Interviewer: The target is a CRISPR-associated protein from Bacillota, possibly a single domain of it: MLLNCSNHPNDSWGPAQLEAAGEYGEVIDLPFPQVDPRLDSDQLQVLVREYARRIEAMKPTAVMAAGEFTFLFMLVNRLLRDGVKVICACSKRDTVEKRLPDGSSEKKSIFVFERFREYQLPD

The starting minibinder is: GDDDEFELDYEELEDLMDFADELLDYLKKNKKDFSKEVLEEIQDAMFHIFHYYLNYFEENPDKLDDDEGFMYDEFQNFAVQFMLDFQKLIEEVQ

The predicted pose of the binder on its target:
Amino acid sequence: MLLNCSNHPNDSWGPAQLEAAGEYGEVIDLPFPQVDPRLDSDQLQVLVREYARRIEAMKPTAVMAAGEFTFLFMLVNRLLRDGVKVICACSKRDTVEKRLPDGSSEKKSIFVFERFREYQLPD
Amino acid sequence: GDDDEFELDYEELEDLMDFADELLDYLKKNKKDFSKEVLEEIQDAMFHIFHYYLNYFEENPDKLDDDEGFMYDEFQNFAVQFMLDFQKLIEEVQ
């Protein structure tokens, strides 16, 4: 199973991303925690440890993680060190032009899902 | 409309990511010239720079739609991997 620990529930994922996720199995959403910005590093480590333990108990094939940057980095680092595969969604930037009814053109950047990539820890 | 509260320059983010890659490569090649303490200070500075750009989305989670969601995710993915790689560099220094 792929554990989706992000604020983008899997019902919002496009077809290419859902197809890629199928390689890991069923996608289960586990909401990314809301973190009090007043907590210090030691307090954050306690929360990260508890959340990592909860994730590990679910025995996922991989974890897709995204959220508040401080907690995210600490969580990814902890999970990788505990031997859990952690992945992220990679997109590419594309520019599209659409002709408007008045004959003008609109340029818009879009992001197209490309693949999942594993976060890496060195040996 | 005209109510753009946040305007993110994608080229600025790409330039930042390129700079970060070049910085890490330089530090890896010259790690004997840097103490662990200096590397930790550089890592902390990069963390705050990344957090500055990510902070908008973290404070306004309901505003993350299609294109902004993908851009936020891509930049966040880069920032997390950079911090992991940087942490490895710090651990390799005595």

Designer: All structures and binding outcomes here are computed predictions, and none comes from an experiment.

Interviewer: What happens with Glu91→Tyr, in the binder's third helix?

Designer: It is predicted to be neutral, so the starting design stays. Glu91 forms a salt bridge with the target's Arg81, whereas tyrosine finds no lasting partner. That suggests the salt bridge adds little on its own.

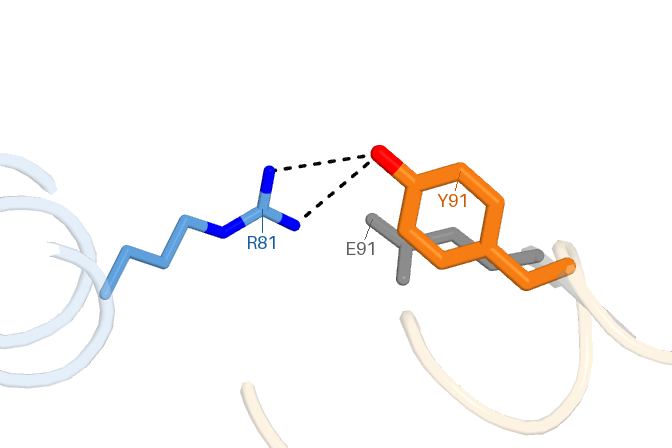
Glu91→Tyr beside the target's Arg81, with the old side chain in gray, the new one in orange and the target in blue. Throughout, dashed lines are the polar contacts of just the one model drawn; the description keeps to bonds found in a majority of the models.

Interviewer: What about Phe47→Val/His51→Ser/Gln81→Phe/Glu91→Phe?

Designer: That design ranks lower and is dropped. In helix 2, the smaller Val47 and Ser51 largely let go of the target's Phe69. In helix 3, Phe81 loses the glutamine's packing against target Tyr119 and its hydrogen bond to the backbone of target Gln120, while Phe91 trades the salt bridge for packing on Arg81. Any of these losses could contribute.

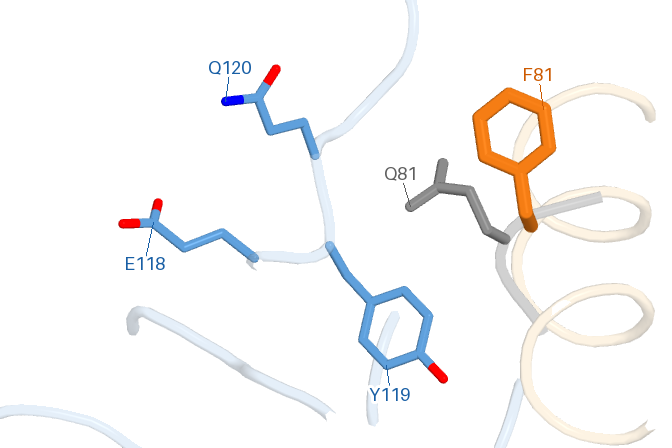
Gln81→Phe with the target's Glu118, Tyr119 and Gln120.

Interviewer: How does Glu74→Asn/Asp85→Asn fare?

Designer: It is predicted to bind better and becomes the best design so far. Both edits replace an acid in helix 3 with a neutral amide. Glu74 only grazes the target's Ser91, but Asn74 rests against it and hydrogen-bonds to its backbone. Position 85 stays at the fringe, near target Gln120. The new bond is a plausible cause, though this pair alone cannot separate the edits.

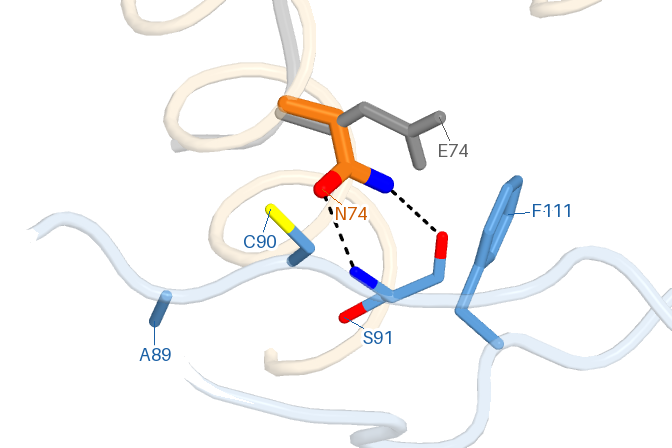
Glu74→Asn with the target's Ala89, Cys90, Ser91 and Phe111.

Interviewer: From there, what does Leu54→Val/Asn74→Asp/Gln76→Asn/Leu84→Asn do?

Designer: The combination is computed to be unfavorable and is not kept. Asp74 loses the bond to target Ser91, perhaps because aspartate lacks the amide's hydrogen-bond donor. Asn84 bonds to the target's Asn77 but gives up the leucine's packing on target Phe73 and Tyr119, putting a polar group by an oily patch. Val54 and Asn76 add contacts around the target's Glu68, apparently without making up the difference.

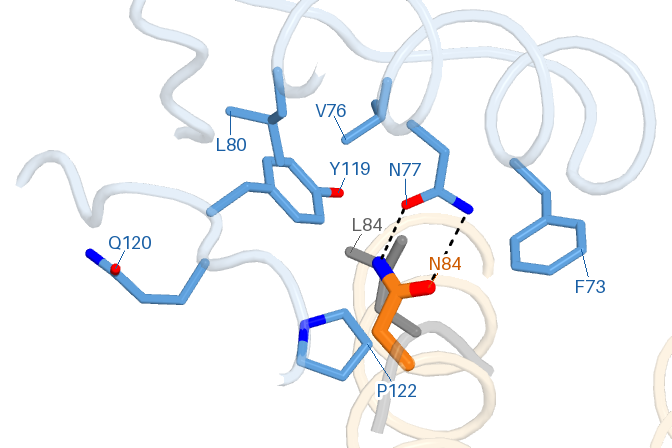
Leu84→Asn among target residues including Phe73, Asn77, Tyr119 and Pro122.

Interviewer: And Pro61→Glu, in helix 2?

Designer: This edit is predicted to be beneficial and is carried forward. Proline makes no sustained contact, while glutamate reaches the target's His8, in a loop, and hydrogen-bonds to it. That bond may explain the gain. Removing a proline, which tends to disrupt helices, could also help.

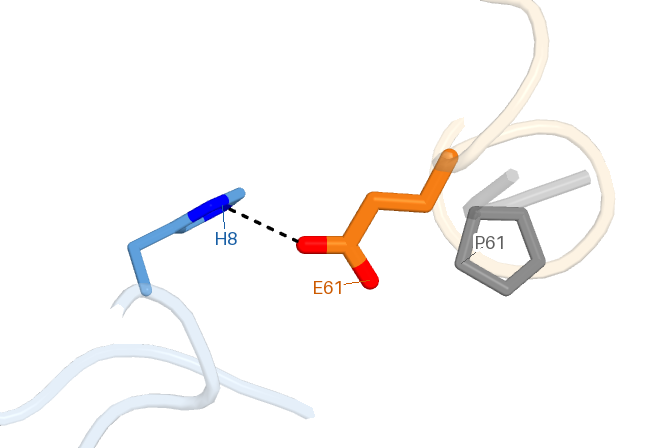
Pro61→Glu beside the target's His8.

Interviewer: What comes of Glu58→Gly/Asp67→Ser/Gln76→His/Val80→Ile?

Designer: The design is predicted to bind worse, so it is set aside. Gly58 loses the glutamate's packing on target Glu68 and its bond to the backbone of target Phe69, and glycine may also loosen helix 2. Ser67 and His76 preserve their bonds to the target's backbone, and Ile80 adds target Phe73 to the valine's contacts. Position 58 is thus a suspect, but its effect is not isolated.

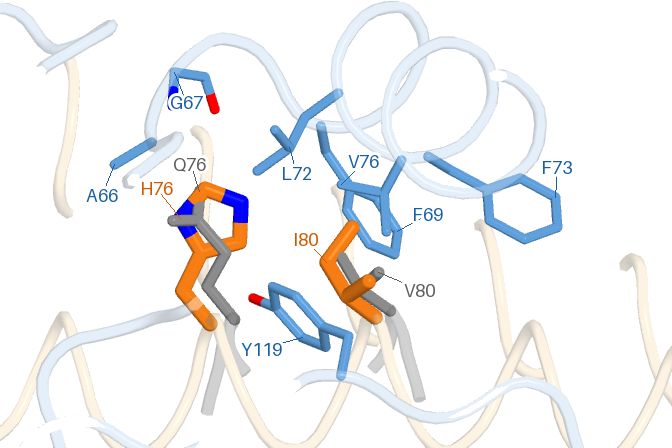
Val80→Ile and Gln76→His with target residues including Gly67, Phe69, Leu72 and Phe73.

Interviewer: What is the effect of Tyr10→Glu, in helix 1?

Designer: The ranking hardly moves, and Tyr10 stays. Its ring lies against the target's Arg93 and Phe111, and glutamate replaces that packing with a salt bridge to Arg93. Arginine can partner either a ring or an acid, and here the two arrangements seem comparable.

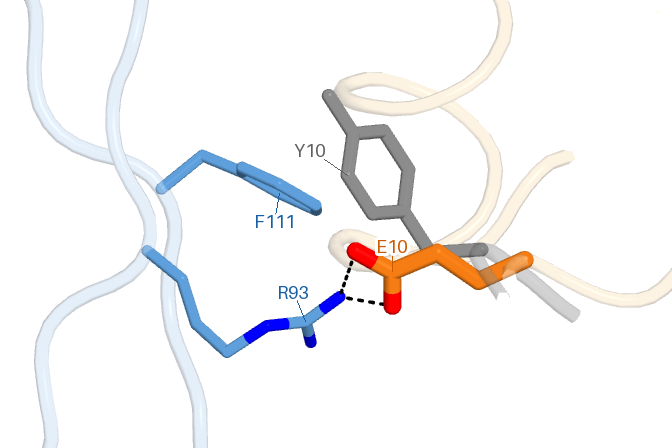
Tyr10→Glu with the target's Arg93 and Phe111.

Interviewer: And Met71→Gln, in helix 3?

Designer: It is predicted to be deleterious, so methionine remains. Met71 only brushes the target's Phe111, while glutamine packs against it, so the contacts don't explain the result. One possibility is that a polar amide pays a price for shedding water beside that ring.

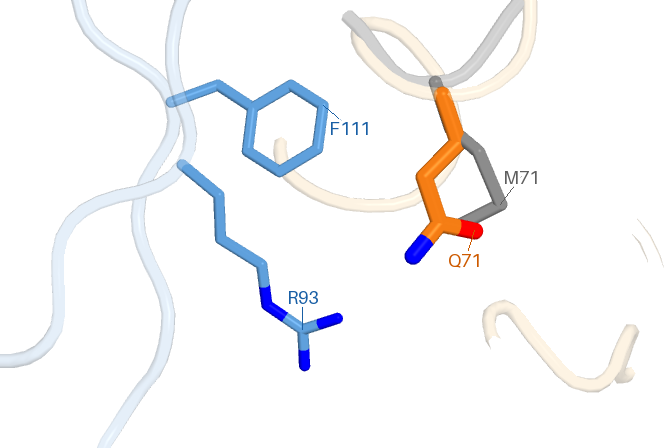
Met71→Gln with the target's Arg93 and Phe111.

Interviewer: What about its neighbor, with Phe70→Ala?

Designer: That ranks higher and gives a new best design so far. Phe70 lies against the target's Ser91 and Phe111, and alanine keeps only Phe111. Elsewhere, though, the binder's Tyr10, Glu14 and Asp67 gain packing on target Ser109, Arg93 and Ile110, respectively. The bulky ring may hold the surfaces apart, with alanine letting the helices settle against the target's strands.

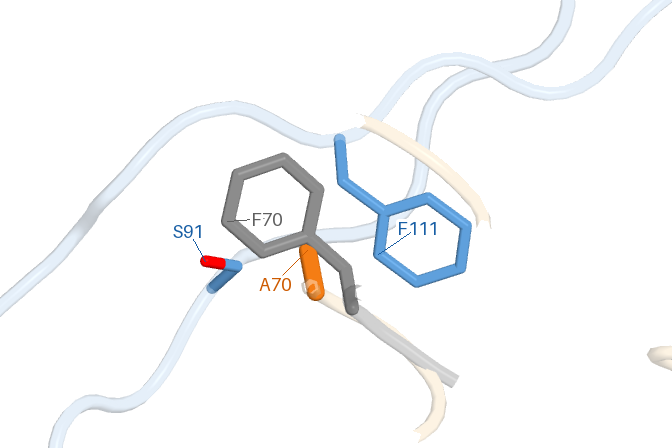
Phe70→Ala with the target's Ser91 and Phe111.

Interviewer: How does Glu58→Met/Asn74→Tyr/Asn77→Ile/Gln81→Trp compare?

Designer: It is predicted to bind far worse and is discarded. The four original binder residues hydrogen-bond to the target's backbone, at Phe69, Ser91, Ala89 and Gln120 in that order, and every one of those bonds disappears. Met58, Ile77 and Trp81 still touch the target, while Tyr74 has no settled contact. Hydrophobic bulk seems a poor substitute for these polar links, though no single edit can be blamed.

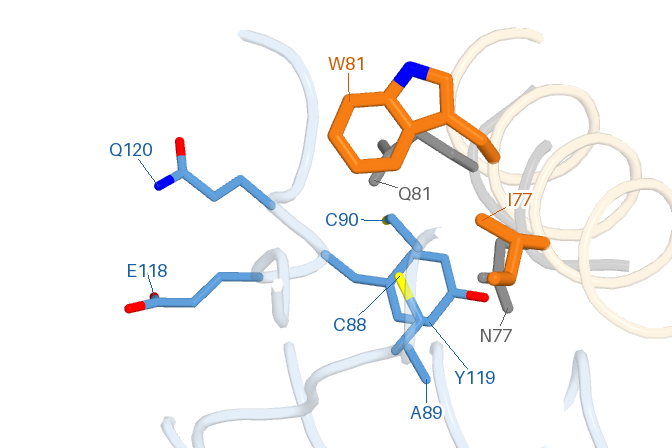
Asn77→Ile and Gln81→Trp with target residues including Cys88, Ala89, Tyr119 and Gln120.

Interviewer: What does Gln87→Met do, farther along helix 3?

Designer: It is computed to be neutral and is not adopted. Gln87 has no regular partner in this design, and methionine reaches the target's Phe73 and Asn77. Added contact does not necessarily improve predicted binding.

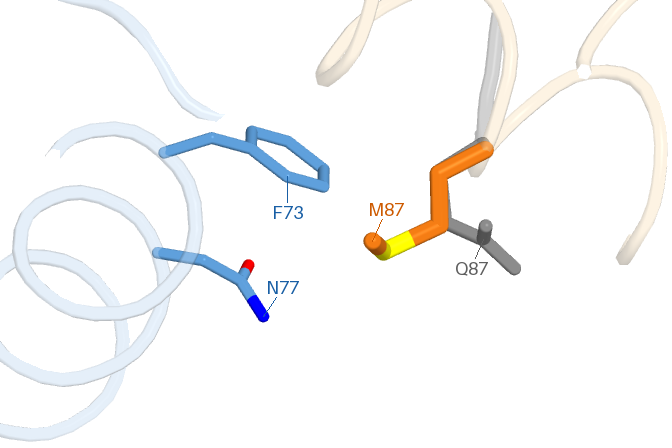
Gln87→Met with the target's Phe73 and Asn77.

Interviewer: And Glu58→Ala/Asn74→Glu?

Designer: This pair ranks far lower, and neither edit is kept. Both new side chains lose hold of the target, removing the backbone bonds at its Phe69 and Ser91. Helix 1 suffers too, as the binder's Glu14 loses its salt bridge to target Arg93 and Tyr10 leaves target Ser109. The two bonds may help position the wider interface.

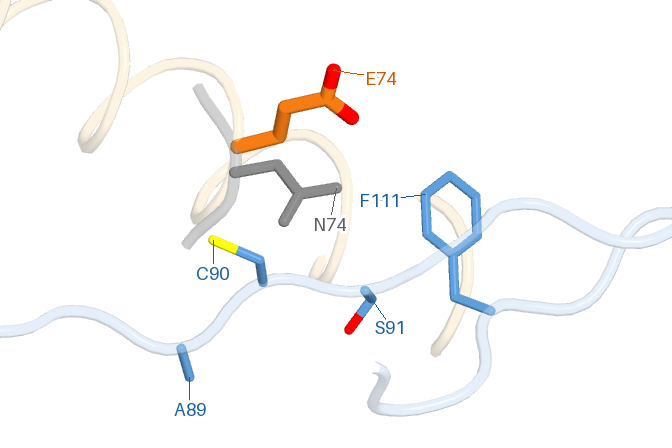
Asn74→Glu with the target's Ala89, Cys90, Ser91 and Phe111.

Interviewer: What happens with Glu61→Pro/Lys88→Leu?

Designer: It is computed to be unfavorable, leaving the best design so far unchanged. Restoring proline removes the bond to target His8, which fits the earlier result at position 61. In helix 3, Leu88 still meets the target's Pro122 but loses the lysine's packing and backbone bond at target Asp123. Whether that adds to the penalty is unclear.

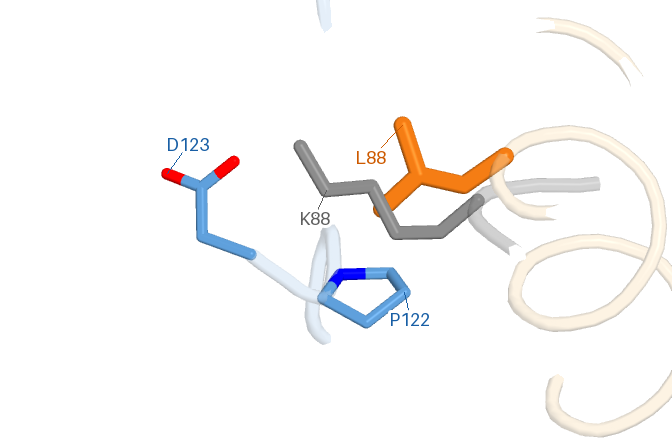
Lys88→Leu with the target's Pro122 and Asp123.

Interviewer: What about Asn74→Glu by itself?

Designer: Alone, it is predicted to bind worse, so Asn74 stays. Glutamate merely skims the target's Ser91, and the backbone bond is gone. This isolates the value of asparagine, probably as a short, neutral hydrogen-bond partner. The drop is smaller than with Glu58→Ala included, which suggests that the binder's Glu58 matters too, despite sitting near the like charge of target Glu68.

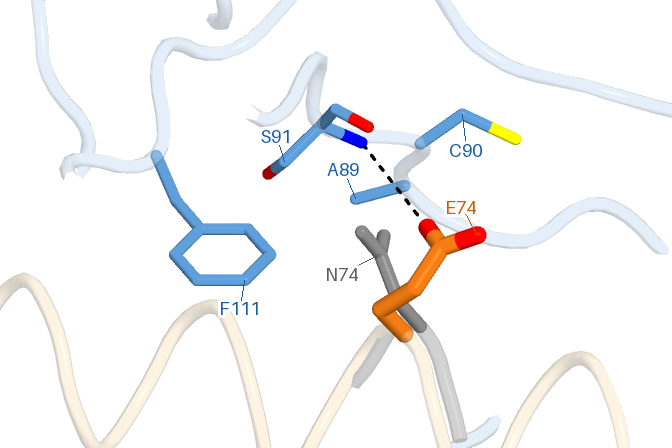
Asn74→Glu beside the target's Ser91, with Ala89, Cys90 and Phe111 also drawn.

Interviewer: How does Gln43→Phe/Asn60→Arg/Ala79→Ser/Lys88→His fare?

Designer: The set is predicted to be beneficial, and all four edits are carried forward. In helix 2, Phe43 lies against the target's Phe73, where glutamine has no lasting contact. The binder's Phe47 now reaches that ring too, and its Gln87 bonds to target Asn77. Position 60 remains without a partner, Ser79 keeps the contact with target Phe69, and His88 keeps those with target Pro122 and Asp123. The larger aromatic cluster is a likely explanation, but no edit is tested alone.

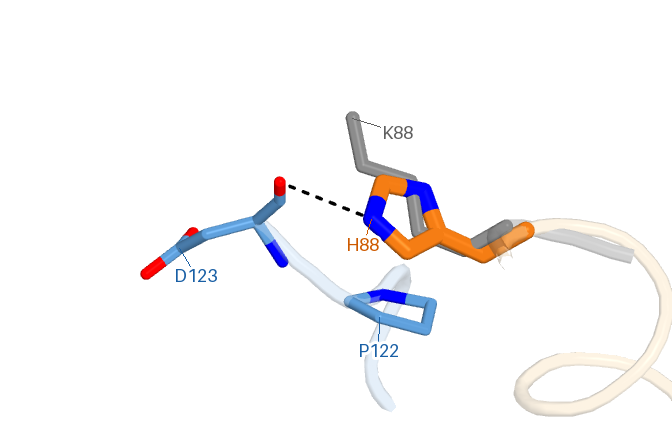
Lys88→His with the target's Pro122 and Asp123.

Interviewer: And Gln81→Arg/Asn85→Ile?

Designer: It ranks about level with the best design so far and is left out. Arg81 loses the backbone bond to target Gln120, while Ile85 touches target Pro122 just as asparagine does. The binder's Leu84 gains packing on target Tyr119. Either that compensates, or the bond from position 81 is dispensable.

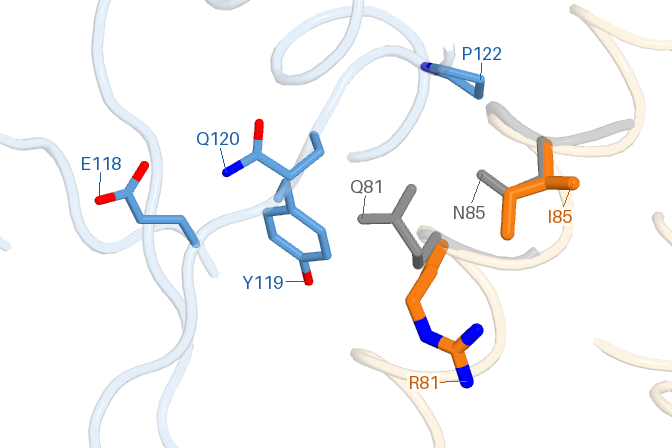
Gln81→Arg and Asn85→Ile with the target's Glu118, Tyr119, Gln120 and Pro122.

Interviewer: What does Phe47→Tyr change?

Designer: Predicted binding is about the same, and Phe47 is retained. Tyrosine keeps the target's Phe69 and Thr70 but loses Phe73, while the binder's His51 picks up Thr70. Either aromatic ring appears to suit this spot.

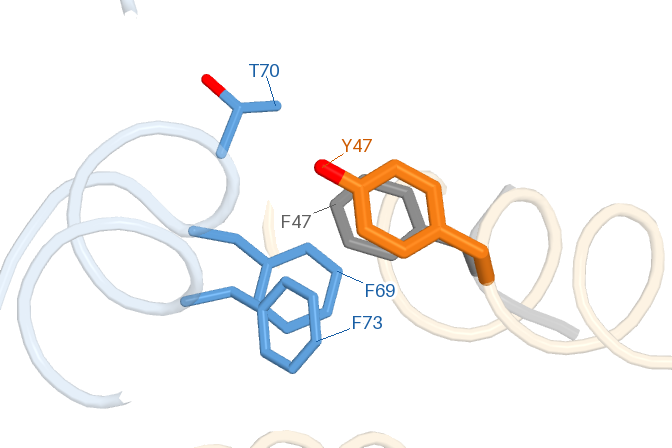
Phe47→Tyr with the target's Phe69, Thr70 and Phe73.

Interviewer: What about Tyr72→Leu, in helix 3?

Designer: The edit is predicted to be neutral and is not taken up. Tyr72 only grazes the target's Gly67, and leucine makes no consistent contact. The binder's Glu58 loses its backbone bond but also its closeness to the negative target Glu68, while Tyr10 and Gln81 of the binder gain packing. These shifts may cancel out.

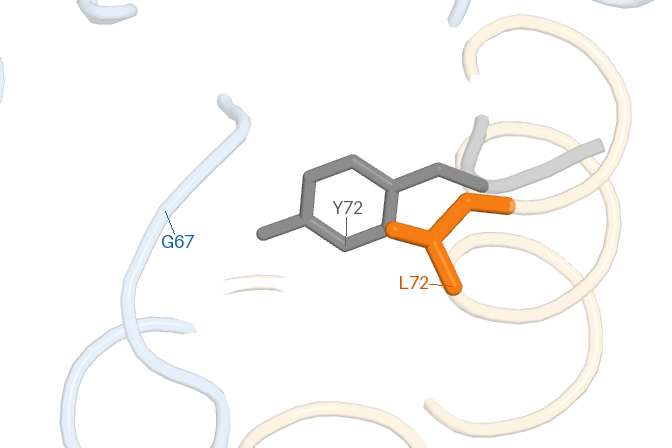
Tyr72→Leu beside the target's Gly67.

Interviewer: Which design is best overall?

Designer: The one carrying Gln43→Phe/Asn60→Arg/Pro61→Glu/Phe70→Ala/Glu74→Asn/Ala79→Ser/Asp85→Asn/Lys88→His. It is predicted to bind far better than the start, with a confidently modelled interface.

Its sequence is: GDDDEFELDYEELEDLMDFADELLDYLKKNKKDFSKEVLEEIFDAMFHIFHYYLNYFEEREDKLDDDEGAMYDNFQNFSVQFMLNFQHLIEEVQ

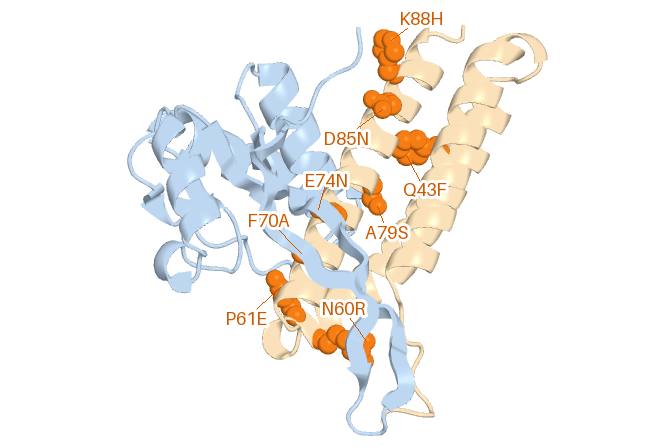
The whole final complex, with the target in pale blue, the binder in pale orange and side chains that differ from the start as orange spheres.

Interviewer: So what does this target want from a binder?

Designer: The predictions favor hydrophobic cover for the target helix bearing Phe69, Leu72, Phe73 and Val76. The binder supplies it mainly through Phe43, Phe47, Phe50 and Leu54 in helix 2 and Val80, Met83 and Leu84 in helix 3, with tyrosine also tolerated at 47.

Around that core, they favor polar side chains that hydrogen-bond to the target's backbone. The binder's Asn74 is the clearest case, while its Glu58, Gln76 and Asn77 are changed only in combinations. They also favor glutamate at 61, within reach of target His8, and, beside target Phe111, a small alanine at 70 and methionine over glutamine at 71. Binder positions 10, 72, 81, 85, 87 and 91 each tolerate a replacement.

They argue against proline at 61, a bulky ring at 70, glutamate at 74, and trading the backbone-bonding residues wholesale for hydrophobic ones. Less certainly, they also disfavor shrinking the side chains over target Phe69 or making binder position 84 polar.